# Side-chain substitutions in a minibinder against an immunity protein 30 domain

The target, an immunity protein 30 domain-containing protein from Bacillota: MHVEMENVIKKLEQYIKDDEVTYEFDDAIEELKQLDLGLSSVESLLGFMEKHPFTDFGMPGEIVHYMERFYRHGYEELLMKSIERRPTIHTLFMMNRLINGGGDKEFYMALLKKVTERTDIEKEIRDDAQEYIDFQNEDE

The starting minibinder, 90 residues long: KVEVYKDEDGNLVYEAKKTVKLSSGKEIDVTLFLVKNAKTGKMTAIAKDANGKELLKMPITLSPGLLSNSSKEYALKFKRKVRKWLDKQQ

Here is the predicted structure of the unmutated complex.
Amino acid sequence: MHVEMENVIKKLEQYIKDDEVTYEFDDAIEELKQLDLGLSSVESLLGFMEKHPFTDFGMPGEIVHYMERFYRHGYEELLMKSIERRPTIHTLFMMNRLINGGGDKEFYMALLKKVTERTDIEKEIRDDAQEYIDFQNEDE
Amino acid sequence: KVEVYKDEDGNLVYEAKKTVKLSSGKEIDVTLFLVKNAKTGKMTAIAKDANGKELLKMPITLSPGLLSNSSKEYALKFKRKVRKWLDKQQ
């Protein structure tokens, strides 16, 4: 990991309170944009989010807008790998955004189903995945 | 069903009635609002109970992106926040 990226992650960590982010968190994401670190920064941010599985990073949050700049340029694959490693409430929300954005609904729905069946994660995360499944089925 | 209208200040309002199921199994009817301020363009999510009392209100941060800022995806995330807030009140 870049030293500059490590410094940004350190800042982001201190701006999480009670599983929510502050406006200083979003300011630190703006700093990250200036560093122009490329796709490796997305991987680092996803790893950071995996350490905060219940944090609400916004609707969707500047962290999500930053990572989605890499849409069709590696973002989807990194997000999928992150969810496979460790689903979080916010990364599941990000996958739901991919479905809404015209992604392969059948493929992403199968991934959500797999999350609901995992025994190595929290019930709240499994329930969250089920809510996204129900949401997408209501829109059919 | 989502209803769309303008309020008395000219703000664009998306309104949907939802039933929230609490962890206890209790179901609570709420009305969810997404309000776009006519002057600033800022978005706010509001939840009200069946009597019209405001339960929860939060800003929605919008920015340009390749993926749509669908009101439906915000509504689901907001409904989850409303459920968690209501669970704490029980």

All structures and binding changes described here were predicted by computer, and none was observed in an experiment.

The site combined exposed nonpolar and aromatic target residues (M59, P60, Y71, F93, Y132, F135) with acidic ones (E20, D56, E124, D128) and the basic R97. The binder met it with the end of a strand at M58, the loop that follows, and its first helix. Each variant was compared with the parent sequence, meaning the best design up to that point.

## K72Y/E73H

In the binder's helix, K72 lay against target F135, while E73 formed a salt bridge with target R97 and a hydrogen bond with N100. The double substitution scored level with the parent sequence and was not kept. Y72 still touched F135, and H73 gave up R97 but hydrogen-bonded to target N96 and N100, possibly an even trade.

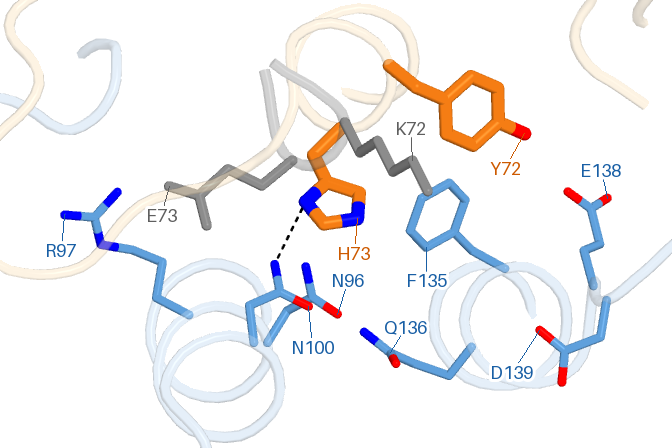
Binder E73H and K72Y near target N96, R97, N100 and F135, with old side chains in gray, new ones in orange and target residues in blue. Only one of the repeated predictions is pictured each time, with dashes for its possible hydrogen bonds; some don't hold up in repeat predictions, and the text doesn't count them.

## E73W/R80K

This pair replaced binder E73, the partner of target R97, and R80, which bridged to target E124 and D128 two turns along the helix. Predicted binding hardly moved. W73 rested on target F93, N96, Y132 and F135, and K80 paired with D128 and E131. Aromatic packing may have made up for the lost bridge to R97.

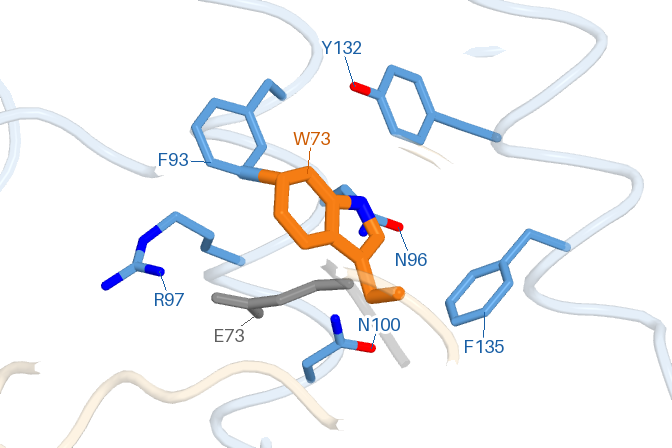
Binder E73W among target F93, N96, R97, Y132 and F135.

## N69Q/L76Y

Binder loop residue N69 only grazed target R97, whereas helical L76 sat against target Y132 and F135. The variant was expected to leave affinity about the same. Q69 stayed peripheral, and Y76 kept both aromatic neighbours while adding target E131, suggesting that either side chain could cover this patch.

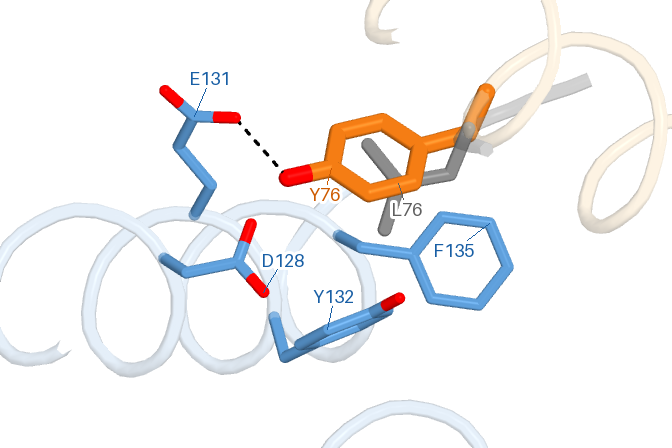
Binder L76Y beside target E131, Y132 and F135.

## L66Q/K72P

L66 in the binder's loop touched target Y71, and K72 in its helix touched target F135. Substituting both was predicted to weaken binding, and the complex could not be modelled reliably. Proline lacks a backbone NH and restricts backbone geometry, so it may have disturbed the helix, although its effect was not separated from that of L66Q.

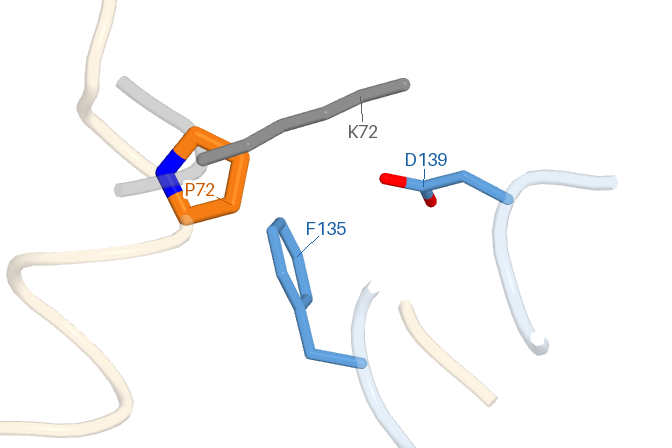
Binder K72P near target F135 and D139.

## T61V

T61, in the binder's loop, made glancing contact with target M59 and P60. Valine, which has a similar shape but no hydroxyl, scored about the same. It too merely brushed M59, so the hydroxyl apparently contributed little in this setting.

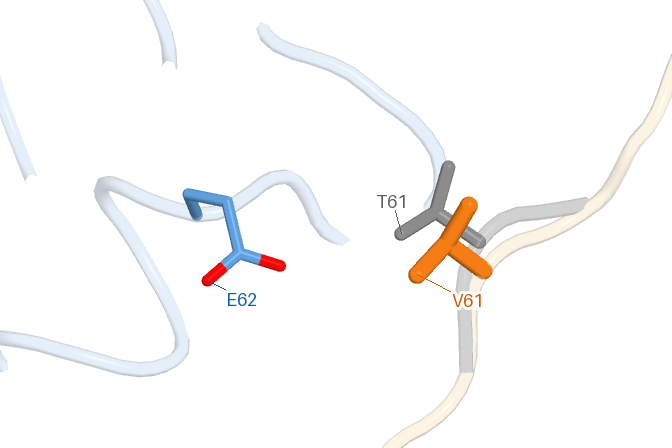
Binder T61V near target E62.

## K77N/F78K

From the binder's helix, K77 formed a salt bridge with target D56 and lay across M59 and F93, while its neighbour F78 skimmed M59. This variant scored far below the parent sequence and gave no dependable bound structure. Asparagine lacks lysine's charge and reach, and a charge at 78 may have upset nonpolar packing. Either could have caused the loss.

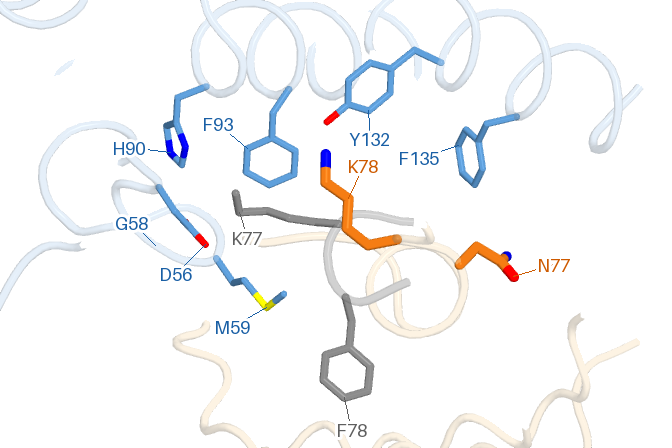
Binder K77N/F78K laid onto the earlier design's pose, near target D56, M59 and F93.

## L67I

Binder loop residue L67 nestled among target E68, Y71, R97 and L98. Exchanging it for its isomer left predicted affinity essentially unchanged. I67 retained all of these but R97, which suggests that the exact branching mattered little.

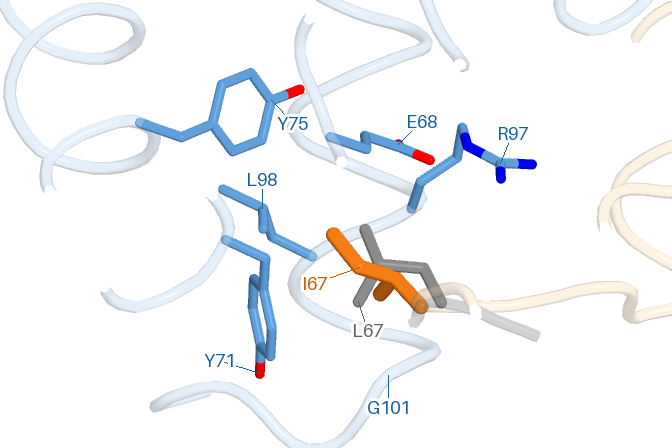
Binder L67I among target E68, Y71, R97 and L98.

## L67W/N69L

Here tryptophan replaced binder L67 beside target Y71 and L98, and leucine replaced N69 at the fringe of target R97. The pair scored on a par with the parent sequence. W67 added a hydrogen bond to the backbone of target G101, and L69 lay on F93 and R97. Binder E73 lost its salt bridge, however, and such losses may have cancelled the gains.

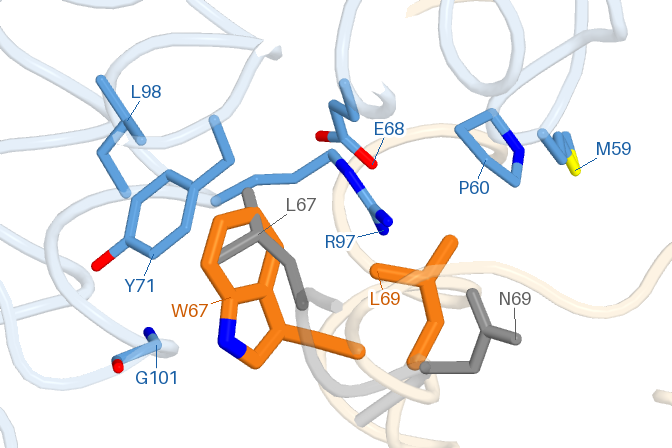
Binder L67W/N69L with target Y71, R97, L98 and G101.

## E73R

This substitution reversed the charge of binder E73, the helix residue that engaged target R97 and N100. It was expected to reduce affinity, and the binder's placement became uncertain. Variants carrying histidine or tryptophan here had been tolerated, so repulsion from R97 is a likelier reason than the missing salt bridge alone.

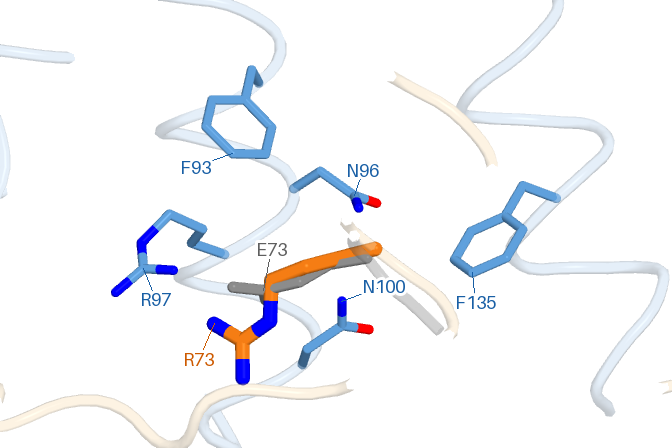
Binder E73R near target F93, R97 and N100.

## S63P/K81L

Binder S63 hydrogen-bonded from the loop to target H65, and K81 reached from the helix to target E20 and D56. The variant scored below the parent sequence, with no trustworthy model of its contacts. Leucine cannot form lysine's salt bridges, and proline may have strained the loop, but their shares of the loss are unknown.

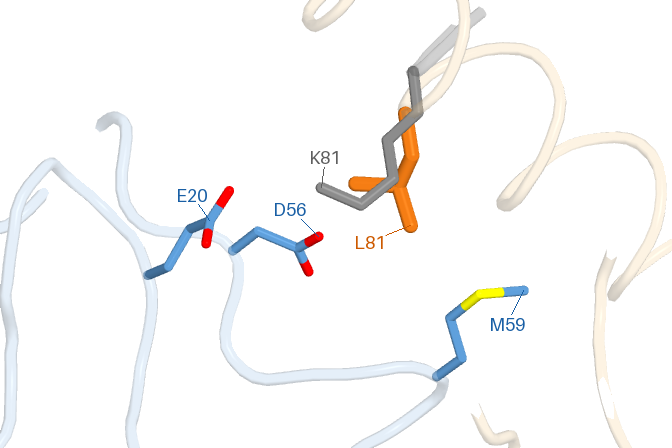
Binder K81L near target E20, D56 and M59.

## K72M

Methionine removed the charge of binder K72 while preserving a long chain next to target F135. No appreciable change in binding was predicted. M72 still lay on the ring, so this contact probably relied on the nonpolar part of the side chain.

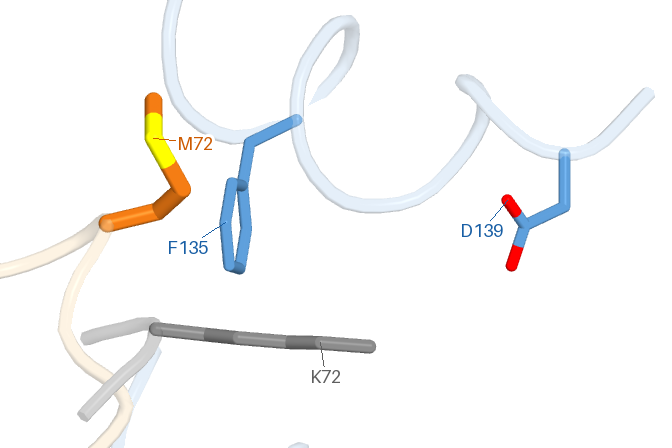
Binder K72M beside target F135 and D139.

## R83Y

R83, farther along the binder's helix, scarcely reached target E131. With tyrosine there, the design scored much as before. Y83 found no lasting partner, as might be expected at the edge of an interface, and the starting design remained the parent sequence.

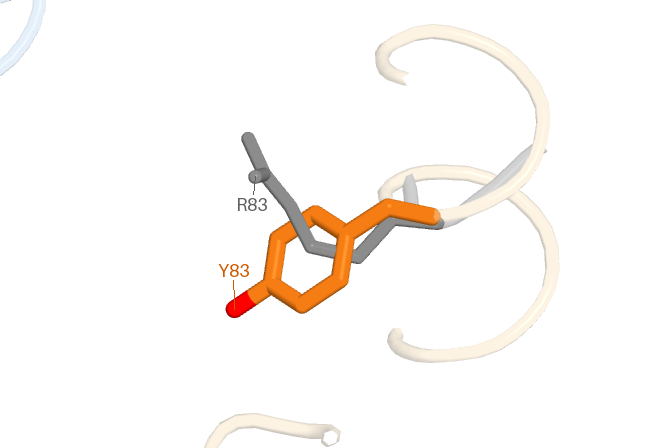
Binder R83Y, with the old binder laid onto the new pose and no target residue close enough to draw.

## L67F/F78E

These substitutions altered binder L67, which lay against target E68, Y71, R97 and L98, and helical F78, which lightly touched target M59. They were predicted to weaken binding greatly, and no reliable complex emerged. Position 67 had accepted isoleucine and tryptophan, so suspicion falls on F78E. Both variants with a charge at 78 fared badly, perhaps because phenylalanine supported the binder's own fold, but neither tested it alone.

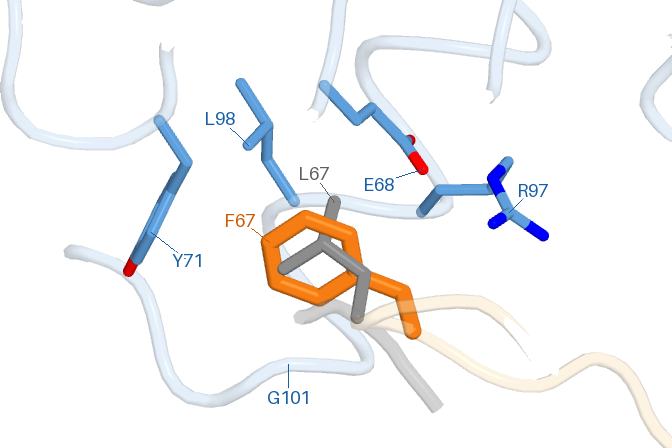
Binder L67F among target E68, Y71, R97 and L98.

## S63G/L66E

Both positions lay in the binder's loop, where S63 hydrogen-bonded to target H65 and L66 leaned on target Y71. The variant scored far above the parent sequence and took its place.

G63 bonded to H65 through its backbone, and E66 kept the Y71 contact while forming a salt bridge with target R72. Binder T61 also gained hydrogen bonds to H65 and a backbone-to-backbone bond with target M59. Glycine permits backbone angles that other residues disfavor, and it may have let the loop settle closer. The new charge pair could have helped too, so the credit belongs to the two substitutions jointly.

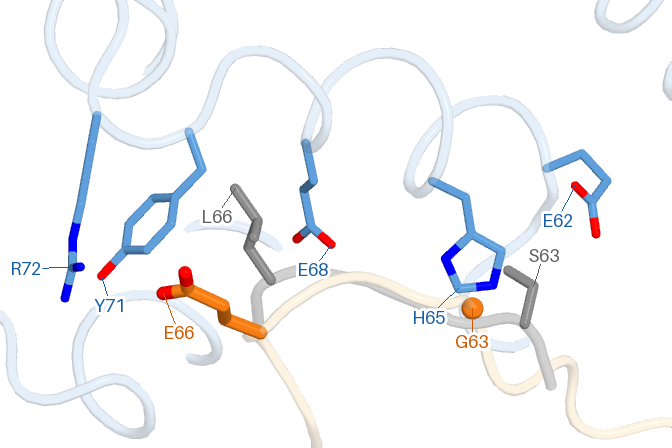
Binder S63G/L66E near target H65, Y71 and R72.

## K84R

K84 in the binder's helix formed a salt bridge with target E124. Arginine was expected to enhance affinity substantially and was carried forward. R84 bridged to both E124 and D128 and rested against target I89, while binder K77 gained a hydrogen bond to the backbone of target G58. Since the charge was unchanged, the advantage probably came from the broad, flat guanidinium group, which can span neighbouring carboxylates.

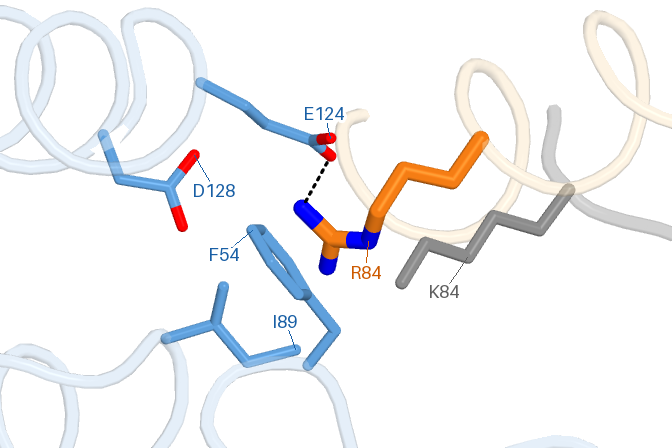
Binder K84R with target I89, E124 and D128.

## T61K/R84Y

Binder T61 now held target M59 and H65 through its backbone, and R84 engaged target I89, E124 and D128. Replacing both was predicted to weaken binding. K61 preserved the backbone bonds, whereas Y84 made no stable contact. The loss of arginine's interactions is therefore the more plausible cause.

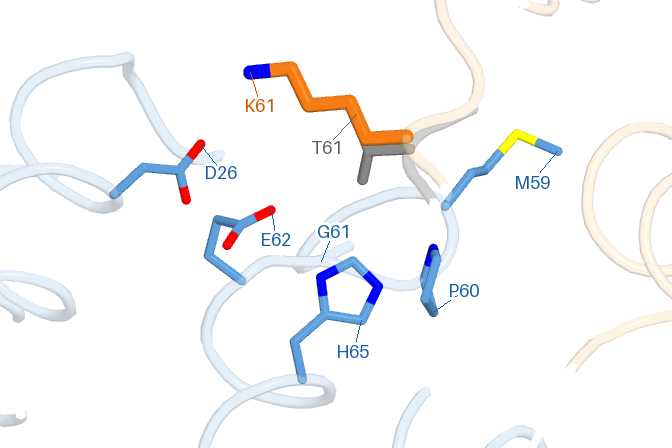
Binder T61K near target M59, E62 and H65.

## M58V/R80L

M58, on the binder's strand, lay against target G58 and M59, and helical R80 by now paired with target D128 and E131. This variant scored above the parent sequence, and both substitutions were retained.

V58 hardly reached M59, while L80 settled against target E131 and Y132. Binder E73 recovered its bridge to target R97, lost with S63G/L66E, although binder E66 let go of target Y71 and R72. Leucine may have suited the aromatic surface, with binder R84 already serving the nearby acids, but a contribution from valine cannot be excluded.

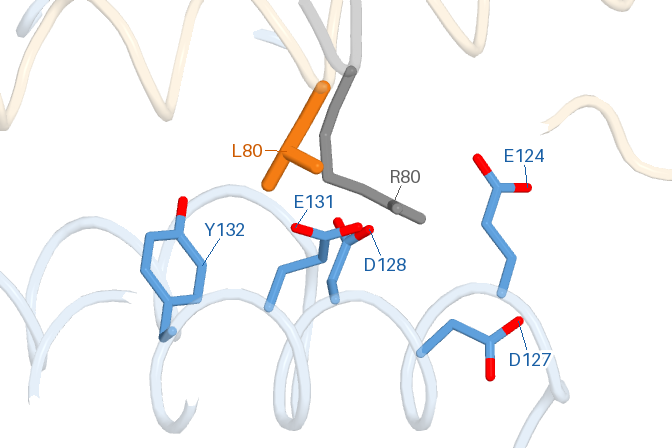
Binder R80L beside target D128, E131 and Y132.

## V58K/Y74W

Binder V58 had little contact with target M59, whereas Y74 in the helix lay on target M59, P60 and F93 and hydrogen-bonded to R97. Together the substitutions were expected to reduce affinity sharply. K58 gained a salt bridge with target E20, but W74 only grazed M59, and binder T61 lost its backbone bonds. The bulkier indole probably fitted poorly in tyrosine's place and displaced the loop, though it was not tested alone.

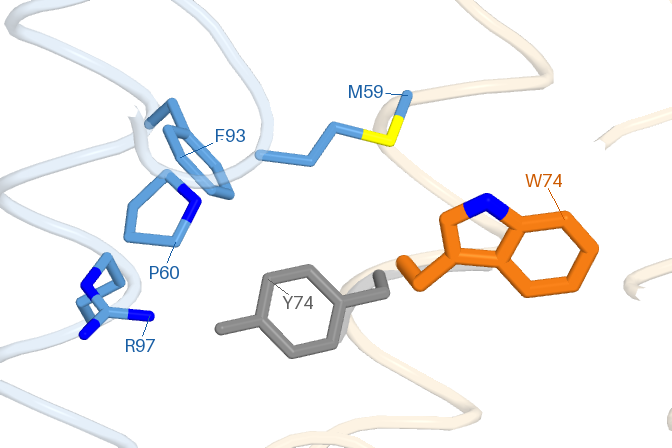
Binder Y74W with target M59, P60, F93 and R97.

## R83T

In the current parent sequence, binder R83 formed salt bridges from the helix to target E124 and D128. Threonine scored about equally and was not adopted. T83 had no persistent contact, so the contacts alone do not explain the tie. Binder R84, which engaged the same acids, may have made R83 dispensable.

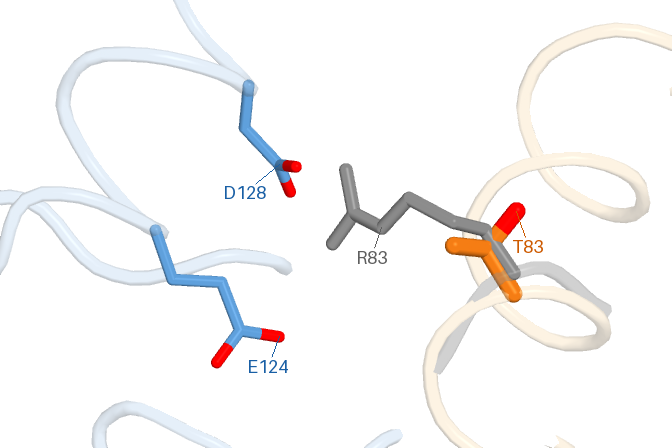
Binder R83T near target E124 and D128.

## The resulting design and what the target favors

The best design combined M58V/S63G/L66E/R80L/K84R, scored far above the start and had a confidently modelled interface.

Its sequence: KVEVYKDEDGNLVYEAKKTVKLSSGKEIDVTLFLVKNAKTGKMTAIAKDANGKELLKVPITLGPGELSNSSKEYALKFKLKVRRWLDKQQ

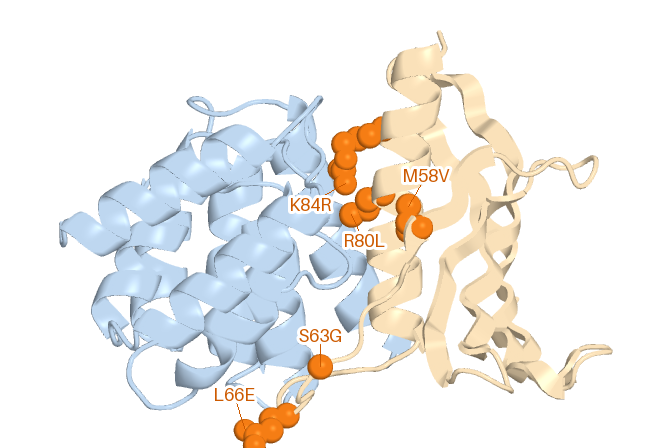
The final complex, with the target in pale blue, the binder in pale orange and side chains that differ from the start as orange spheres.

Along the binder's helix, the predictions favor positive side chains facing the target's acids: K77 at D56, K81 at E20 and D56, and especially arginine at 84, between E124 and D128. The last was the only gain traced to a single substitution. They also favor tyrosine at binder position 74, against target M59, P60 and F93, and packing side chains such as leucine at 76 and 80, beside target Y132. Glutamate at 73 complemented target R97, though uncharged aromatics were tolerated.

In the binder's loop, the predictions favor G63 together with E66, a combination that brought backbone hydrogen bonds to target M59 and H65, and a sizeable nonpolar residue at 67, against target Y71 and L98. Binder position 83 was permissive, as was 72 apart from the variant containing proline.

The predictions argue against a positive charge at binder position 73. With less certainty, because the substitutions came in pairs, they also disfavor a charge at 78, tryptophan at 74, proline at 63 or 72, and loss of the basic residues at 77, 81 or 84.